Engineer: The target is KLLA0F10857p from Kluyveromyces: MSAKAAGKVENGVIKHTKESEADKRKNAGHSYRRKRGRRSKAEKSVPAEKATSLEITAKSSHNENAEKKFKLRNALKLQRKAEIDQLCHLAGSDIVMLRKGQYVTTYSLTFITTDQDQNQKKVKCVFNIPVDYPQSAIKLSKPKDCSSDDPLSRIVNNFNYKSKALLKDKQPLVIQLNYLVTNWNSLQSPEYINRDTVQKNLMSKLSD

The starting nanobody is: EVQLVESGGGLVQAGGSLRLSCVASGITVEDAALAWYRQPPGNERDWVATILGGWELYADSVKGRFTVSRDNAKNTLYLQMNSLEPEDTATYYCWDKKRKIWGQGTLVTVSS

Predicted structure:
């Protein structure tokens, strides 16, 4: 039972709030933001003076759809930022940004688990948050040269399977990582996916 | 006192190779999240690579050409740089991400 690690994240214990000036500059490193003007609403070629009310209505409807997609994209970016900010606030110094890449932002997370012998173990894992999150799920990363038989390799595969479901259920990042922390031992099991599937099927039958 | 000391910089021709070292004291590189940054002349520091445990992360501009590694017995972080290009010219720094400590830097100049 690993509930102690989960409580640490939710308690939001802040051990350290200041970052170095260099690290802060890199963490805030949207110094340039590519304009999403890849496709202008105005670039559409319209036959001059031949626009009818039907063509005008169709072009108006097309422009409204483009505006809706732009507003949705911005809302999703704001949601991503808010969820990352919440995670960093609650985890404090236990979370460290390792890379701000073009496609993902990479973090390490440190926490304590308790094995079946009541021994506490300090655990480190690395995960990627896609830049289009929450459209794409977060993923744990395997260390270099990690064999498929390693318990860490199983945790990576099983959590990456489960994170898609957590995202579909609209769980925020703090809840998804709390799941990782509190289920660390069960995620090591080769039987995890089978047991998860059986449990989901049982719950579905009970709600019928 | 935690200190990071870089060495191994120098002048090298384009296409050449160079290995940088960062000797740490006051910390253990085995468990640290350590990074290489570089500062081209007149520009800000750019992230190059990070090593933590068994994880290695690279900037896209150096992936496939540079390799970060460590020697725990010597408490030393390395950056192996291959296929160097003039745009790799910079002062290279090692950085402790947790303690937010920089080394003094080592200059790499790549001539065409």
């Amino acid at each position: 039972m690993s509930a102690k690690a989960a409580g640490k994240v939710e308690n939001g214990v802040i051990k350290h709030t200041k970052e170095s000036e260099a690290d802060k500059r890199k963490n805030a490193g949207h110094s340039y933001r590519r304009k999403r003007g890849r496709r202008s609403k105005a670039e559409k070629s319209v036959p001059a003076e031949k626009a009818t009310s039907l063509e005008i209505t169709a072009k108006s409807s097309h422009n409204e759809n483009a505006e809706k997609k732009f507003k949705l994209r911005n809302a999703l970016k704001l949601q991503r930022k808010a969820e990352i900010d919440q995670l960093c606030h609650l985890a404090g110094s236990d979370i460290v940004m390792l890379r701000k890449g073009q496609y993902v932002t990479t973090y390490s997370l440190t926490f304590i688990t308790t094995d079946q012998d009541q021994n506490q173990k300090k655990v480190k894992c690395v995960f990627n948050i896609p830049v289009d999150y929450p459209q794409s799920a977060i993923k744990l990363s395997k260390p270099k040269d990690c064999s498929s038989d390693d318990p860490l390799s199983r945790i990576v595969n099983n959590f990456n399977y489960k994170s898609k479901a957590l995202l579909k259920d609209k769980q925020p990042l703090v809840i998804q990582l709390n799941y990782l922390v509190t289920n660390w031992n069960s995620l090591q099991s080769p039987e995890y996916i089978n047991r998860d599937t059986v449990q989901k099927n049982l719950m579905s039958k009970l709600s019928d | 006192e935690v200190q990071l000391v870089e060495s191994g910089g120098g002048l090298v021709q384009a296409g050449g190779s160079l290995r940088l070292s960062c000797v740490a004291s006051g910390i253990t590189v085995e468990d640290a999240a350590l990074a290489w940054y570089r500062q081209p002349p007149g520009n800000e520091r750019d992230w190059v690579a990070t090593i933590l445990g068994g994880w290695e992360l690279y900037a896209d501009s150096v992936k496939g050409r540079f390799t970060v590694s460590r020697d725990n017995a010597k408490n030393t972080l390395y950056l192996q740089m291959n296929s160097l290009e003039p745009e790799d010219t910079a002062t290279y720094y090692c950085w402790d991400k947790k303690r937010k400590i920089w080394g003094q830097g080592t200059l790499v100049t790549v001539s065409s």

Analyst: Every structure and outcome here is a computed prediction, not a laboratory measurement.

Engineer: Numbering sequentially along each chain, the first candidate is L52G/G54K in the binder's CDR2. L52 rests against target L98, and G54 shares a backbone hydrogen bond with target K144. Is predicted binding a gain, a loss or neutral?

Analyst: A loss, with no reliable placement on the target. Removing leucine may cost hydrophobic contact, and lysine adds positive charge near a target lysine, but the effects can't be separated. The starting design remains the incumbent.

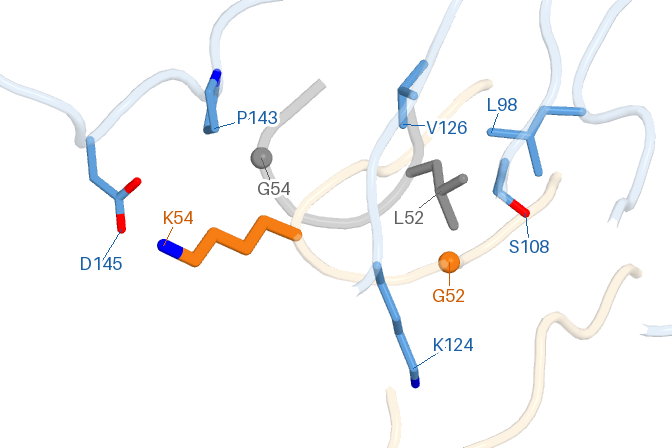
L52G/G54K near target L98, V126 and P143, with old side chains gray, new ones orange and target residues blue. Each close-up shows one of several predicted models, with close polar atoms joined by dashes; the text follows the consensus of the predictions, so the two can differ.

Engineer: W55Q replaces a CDR2 tryptophan that nestles among target C125, V126, S141, K142, P143 and L152 and hydrogen-bonds to the S141 backbone. Does it retain, exceed or fall short of the incumbent's predicted binding?

Analyst: It falls short, and its position is uncertain. Glutamine can donate a hydrogen bond, but probably can't replace the broad ring surface.

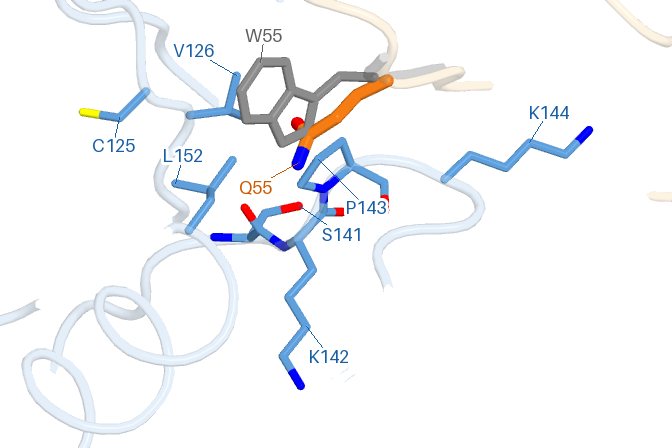
W55Q overlaid on the earlier pose, among target V126, S141, P143 and L152.

Engineer: In CDR3, K100 lies against target E19. Is it true that K100Q would impair recognition?

Analyst: True, predicted recognition suffers, and no dependable complex emerges. Losing a positive charge near the glutamate may matter in this arrangement.

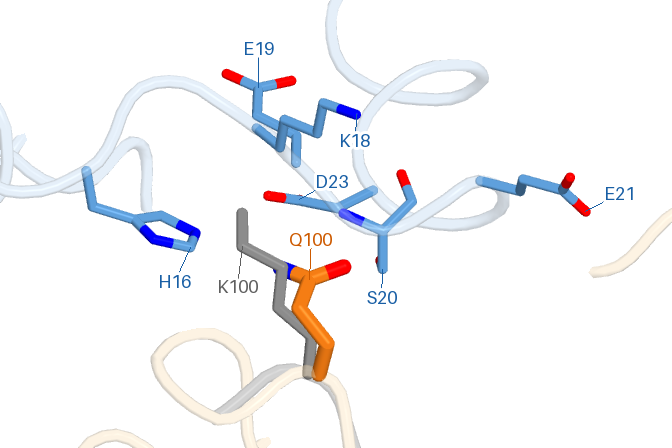
K100Q on the earlier pose, near target K18, E19 and D23.

Engineer: G54N/Y58R alters the glycine bonded to target K144 and a CDR2 tyrosine that just grazes target R99. Is it predicted to bind more strongly?

Analyst: No, more weakly, with no clear binding mode. Arginine could be unwelcome near target R99, though this pair alone can't show which change is responsible.

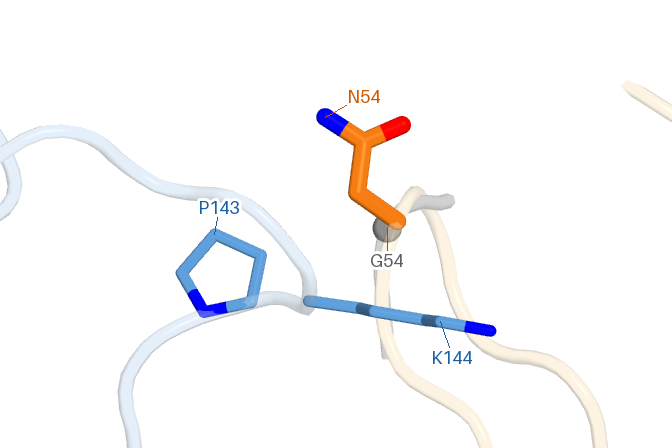
G54N on the earlier pose, beside target P143 and K144.

Engineer: E56R reverses the charge of a CDR2 glutamate that forms a salt bridge with target K144. Gain, loss or neutral?

Analyst: A predicted loss. The new contacts are unresolved, but an attraction to that lysine likely becomes a repulsion.

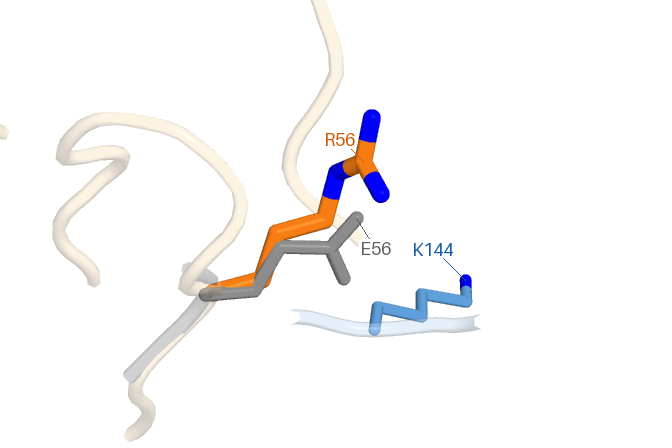
E56R on the earlier pose, with target K144.

Engineer: G54T changes only the glycine whose backbone bonds to target K144. Does it match, exceed or fall short of the incumbent?

Analyst: Its modelled binding falls short, without a convincing fit. Threonine branches close to the backbone and might disturb the loop's shape, though no contacts confirm that.

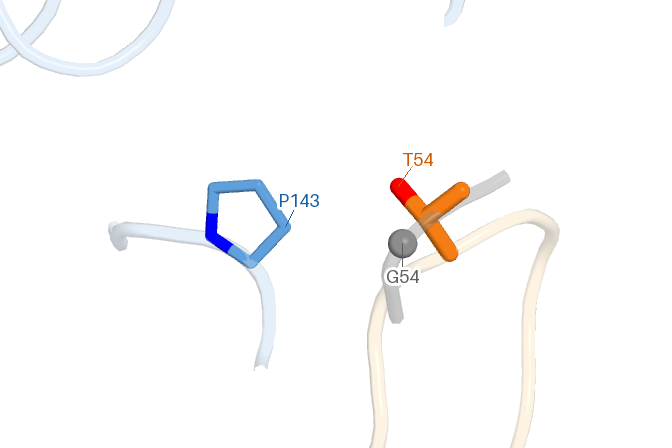
G54T beside target P143.

Engineer: L57 in CDR2 sits against target L98, R99 and T106. Would L57N impair recognition?

Analyst: Yes, that is the prediction, and the binder has no settled position. Asparagine is polar and probably a poor substitute for leucine against target L98.

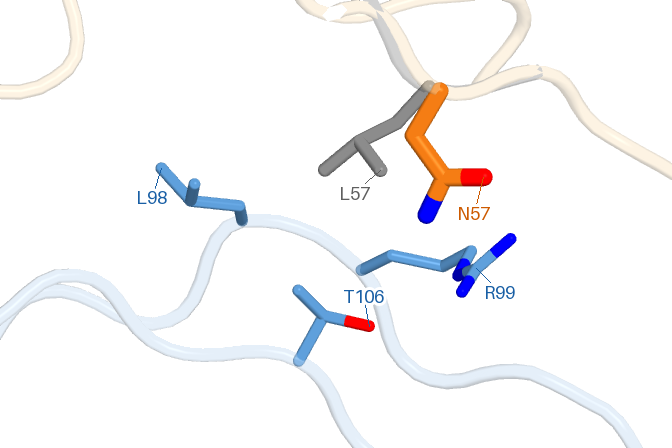
L57N on the earlier pose, facing target L98, R99 and T106.

Engineer: Y58R alone replaces the tyrosine that brushes target R99. Is stronger binding expected?

Analyst: No, weaker, and the placement is unreliable. This change hurts even without G54N. So slight a contact explains little, although charge repulsion or lost support for the loop is possible.

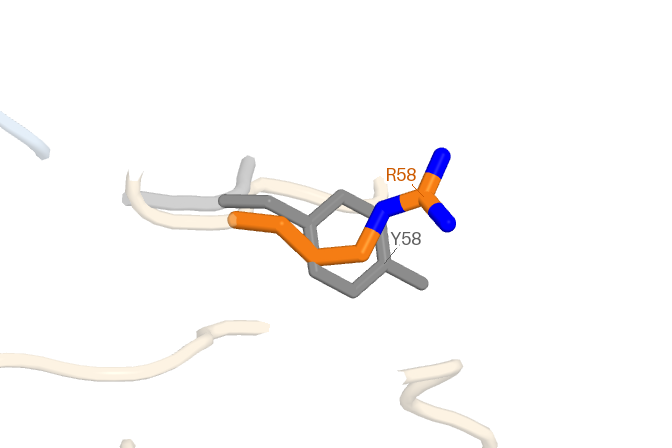
Y58R on the earlier pose, with no target residue close enough to draw.

Engineer: W55N removes the ring lodged among target V126, P143 and L152. How would you label it: gain, loss or neutral?

Analyst: A loss in predicted binding, with no trustworthy interface. As with glutamine, a small amide probably leaves this largely nonpolar site underfilled.

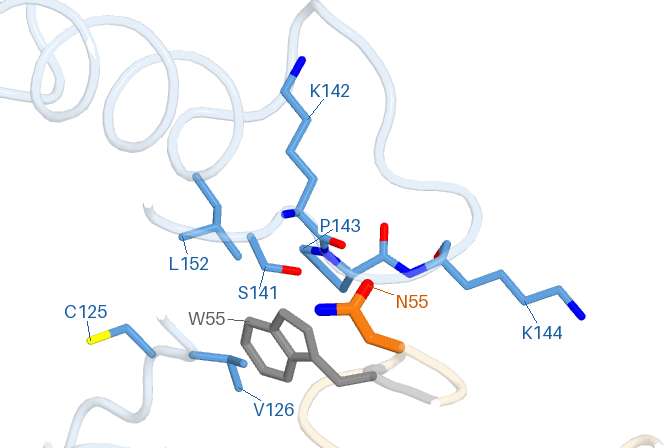
W55N on the earlier pose, among target C125, V126, P143 and L152.

Engineer: G53D/W55Y changes that same tryptophan and a CDR2 glycine with no consistent target contact. Does it retain the incumbent's binding?

Analyst: It is predicted to fall short, and its contacts can't be assigned. Tyrosine may fit less well, or aspartate may distort the loop. Neither is isolated here.

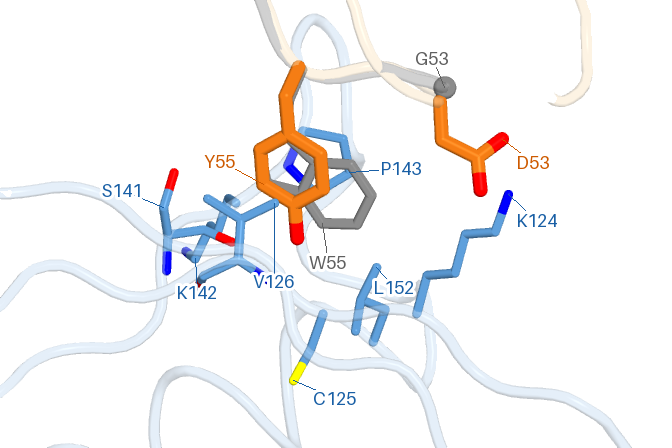
G53D/W55Y on the earlier pose, near target K124, V126, S141 and P143.

Engineer: The binder's K97, in CDR3, leans on target L98. Suppose I say K97R would impair recognition. True?

Analyst: True in the prediction, which offers no firm docking arrangement. Arginine keeps the charge, but its bulkier tip may be hard to accommodate. The starting design is still the incumbent.

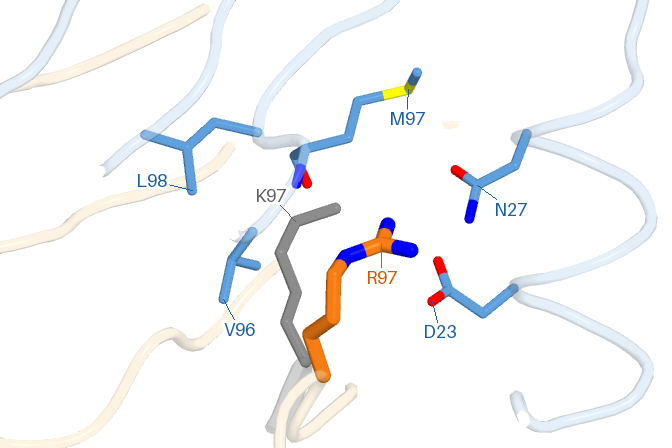
K97R on the earlier pose, near target V96, M97 and L98.

Engineer: K97N replaces the same lysine on target L98. Is it predicted to bind more strongly?

Analyst: Yes, far more strongly, and it becomes the incumbent. N97 hydrogen-bonds to the backbone of target M97, the binder shifts, and its K98 gains contact with target S93 and V96. A short amide seems to suit this strand's backbone better than a long, charged side chain does.

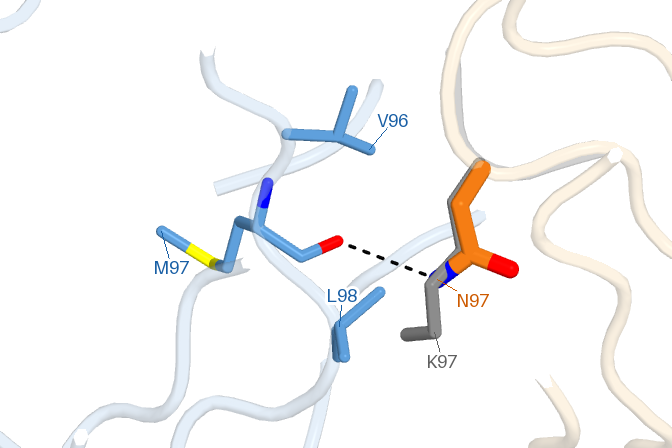
K97N with the old binder overlaid on the new pose, beside target V96, M97 and L98.

Engineer: With N97 in place, L57I alters the leucine now touching target L98 and T106. Gain, loss or neutral?

Analyst: A large predicted loss. I57 only skims target R99 and T106. The binder moves, adding contacts from E56 to target K144 and from N97 to target L98, while binder K98 leaves target S93. Together with L57N, this suggests that leucine's shape matters as well as its hydrophobicity.

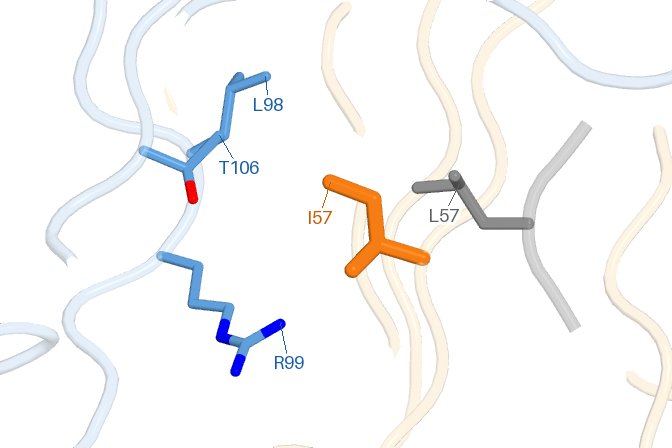
L57I facing target L98, R99 and T106.

Engineer: G54D/W55F changes the glycine bonded to target K144 and the tryptophan that bonds to target S141 and contacts C125, V126, K142, P143 and L152. Does it retain, exceed or fall short of the incumbent's binding?

Analyst: It retains about the same predicted binding and isn't carried forward. D54 keeps the backbone bond, and a shift brings E56 against target K144. F55 touches target V126, S141, K142 and P143, but lacks the hydrogen bonds and the reach to C125 and L152. The two changes could be offsetting each other.

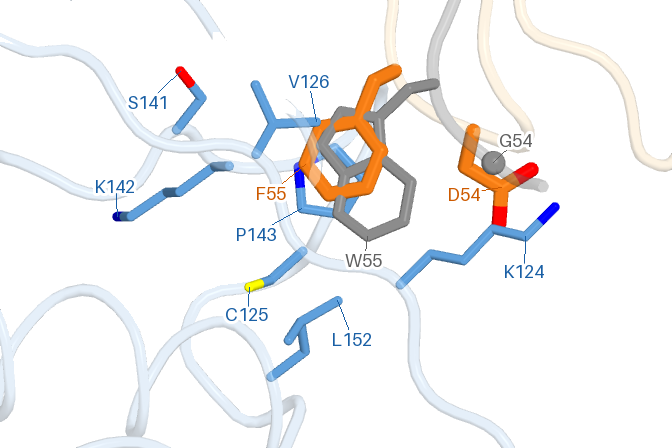
G54D/W55F near target V126, S141, K142 and P143.

Engineer: G54E/K100E replaces that glycine at target K144 and a lysine that no longer has a steady target contact. Would recognition be impaired?

Analyst: Yes, predicted recognition is much worse, and no credible pose remains. The earlier contacts don't explain so large a drop, and neither glutamate can be blamed alone.

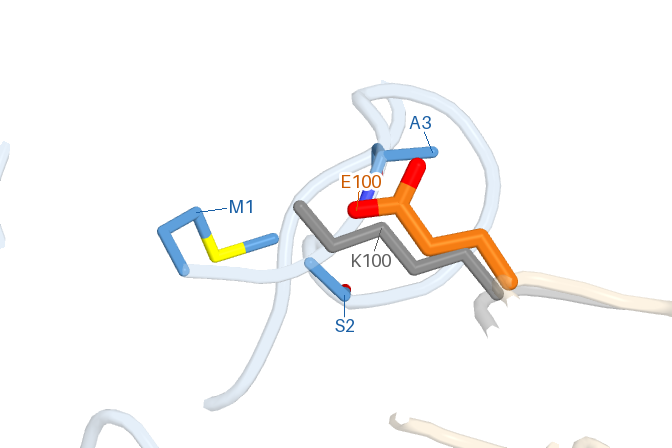
K100E on the earlier pose, near target M1, S2 and A3.

Engineer: G54D by itself changes the backbone partner of target K144. Is it predicted to bind more strongly?

Analyst: Yes, and it joins K97N in the incumbent. The backbone bond persists as the pose shifts. E56 settles against target K144, while W55 gives up a hydrogen bond to target S141 but keeps the one to its backbone.

Aspartate may suit the nearby target lysines, although it forms no salt bridge itself. The comparison with G54D/W55F also suggests that tryptophan is better than phenylalanine at binder position 55.

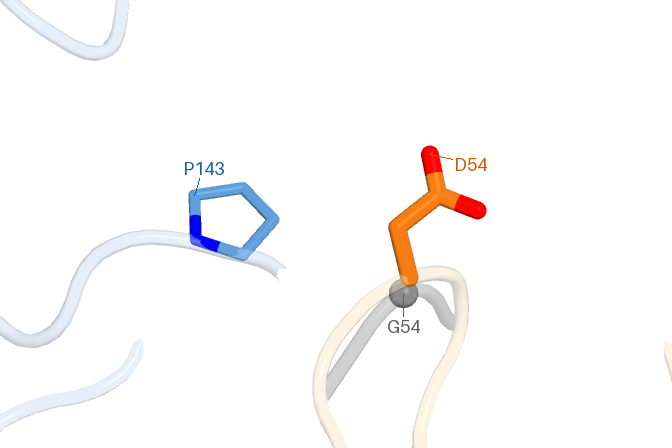
G54D beside target P143.

Engineer: T28D/L52F changes a CDR1 threonine with no stable target contact and the leucine resting on target L98. Gain, loss or neutral?

Analyst: A predicted gain, and both changes are kept. F52 still touches target L98 and also reaches S108, K124 and V126, while D28 has no lasting contact. The binder repositions, with E30 gaining a backbone hydrogen bond and D31 a salt bridge, both to target K124. The larger ring plausibly covers the strands better, but a contribution from the charge of D28 can't be excluded.

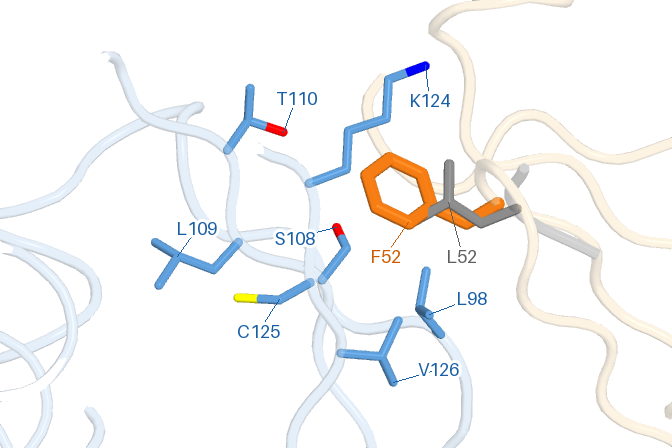
L52F against target L98, S108, K124 and V126.

Engineer: Which design is best overall?

Analyst: The one carrying T28D/L52F/G54D/K97N, which has a confidently modelled interface and is predicted to bind far better than the start: EVQLVESGGGLVQAGGSLRLSCVASGIDVEDAALAWYRQPPGNERDWVATIFGDWELYADSVKGRFTVSRDNAKNTLYLQMNSLEPEDTATYYCWDNKRKIWGQGTLVTVSS

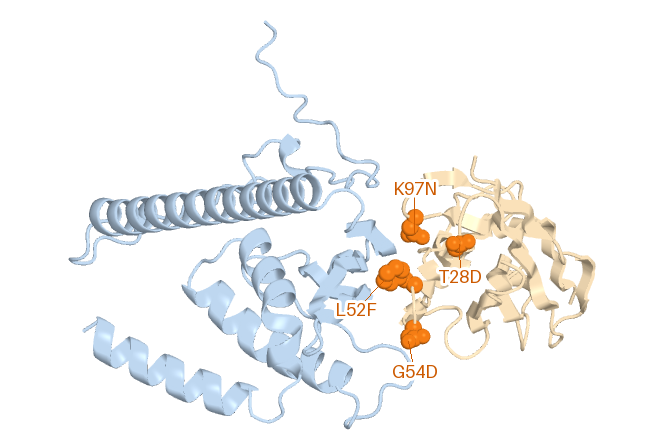
The whole final complex, with the target pale blue, the binder pale orange and side chains that differ from the start as orange spheres.

Engineer: What does this target want from a binder?

Analyst: The predictions favor a well-shaped hydrophobic surface on CDR2. That means tryptophan at 55 for the site around target V126, P143 and L152, leucine at 57 against target L98 and T106, and probably phenylalanine at 52, which appears only alongside T28D. In CDR3 they favor asparagine at 97, which in the best design bonds to the backbone of target M97 and L98, with binder K98 lying against target S93 and V96.

They also favor acidic residues at particular places near the target's lysines: aspartate at 54 and glutamate at 56 beside target K144. Binder D31 pairs with target K122 and K124, though no candidate varies it.

The predictions argue against small polar residues at binder position 55, asparagine or isoleucine at 57, threonine at 54, and arginine at 56, 58 or 97. Negative charge isn't favored everywhere, as G54E/K100E shows, and K100 is safest left alone, since both candidates that replace it fare worse.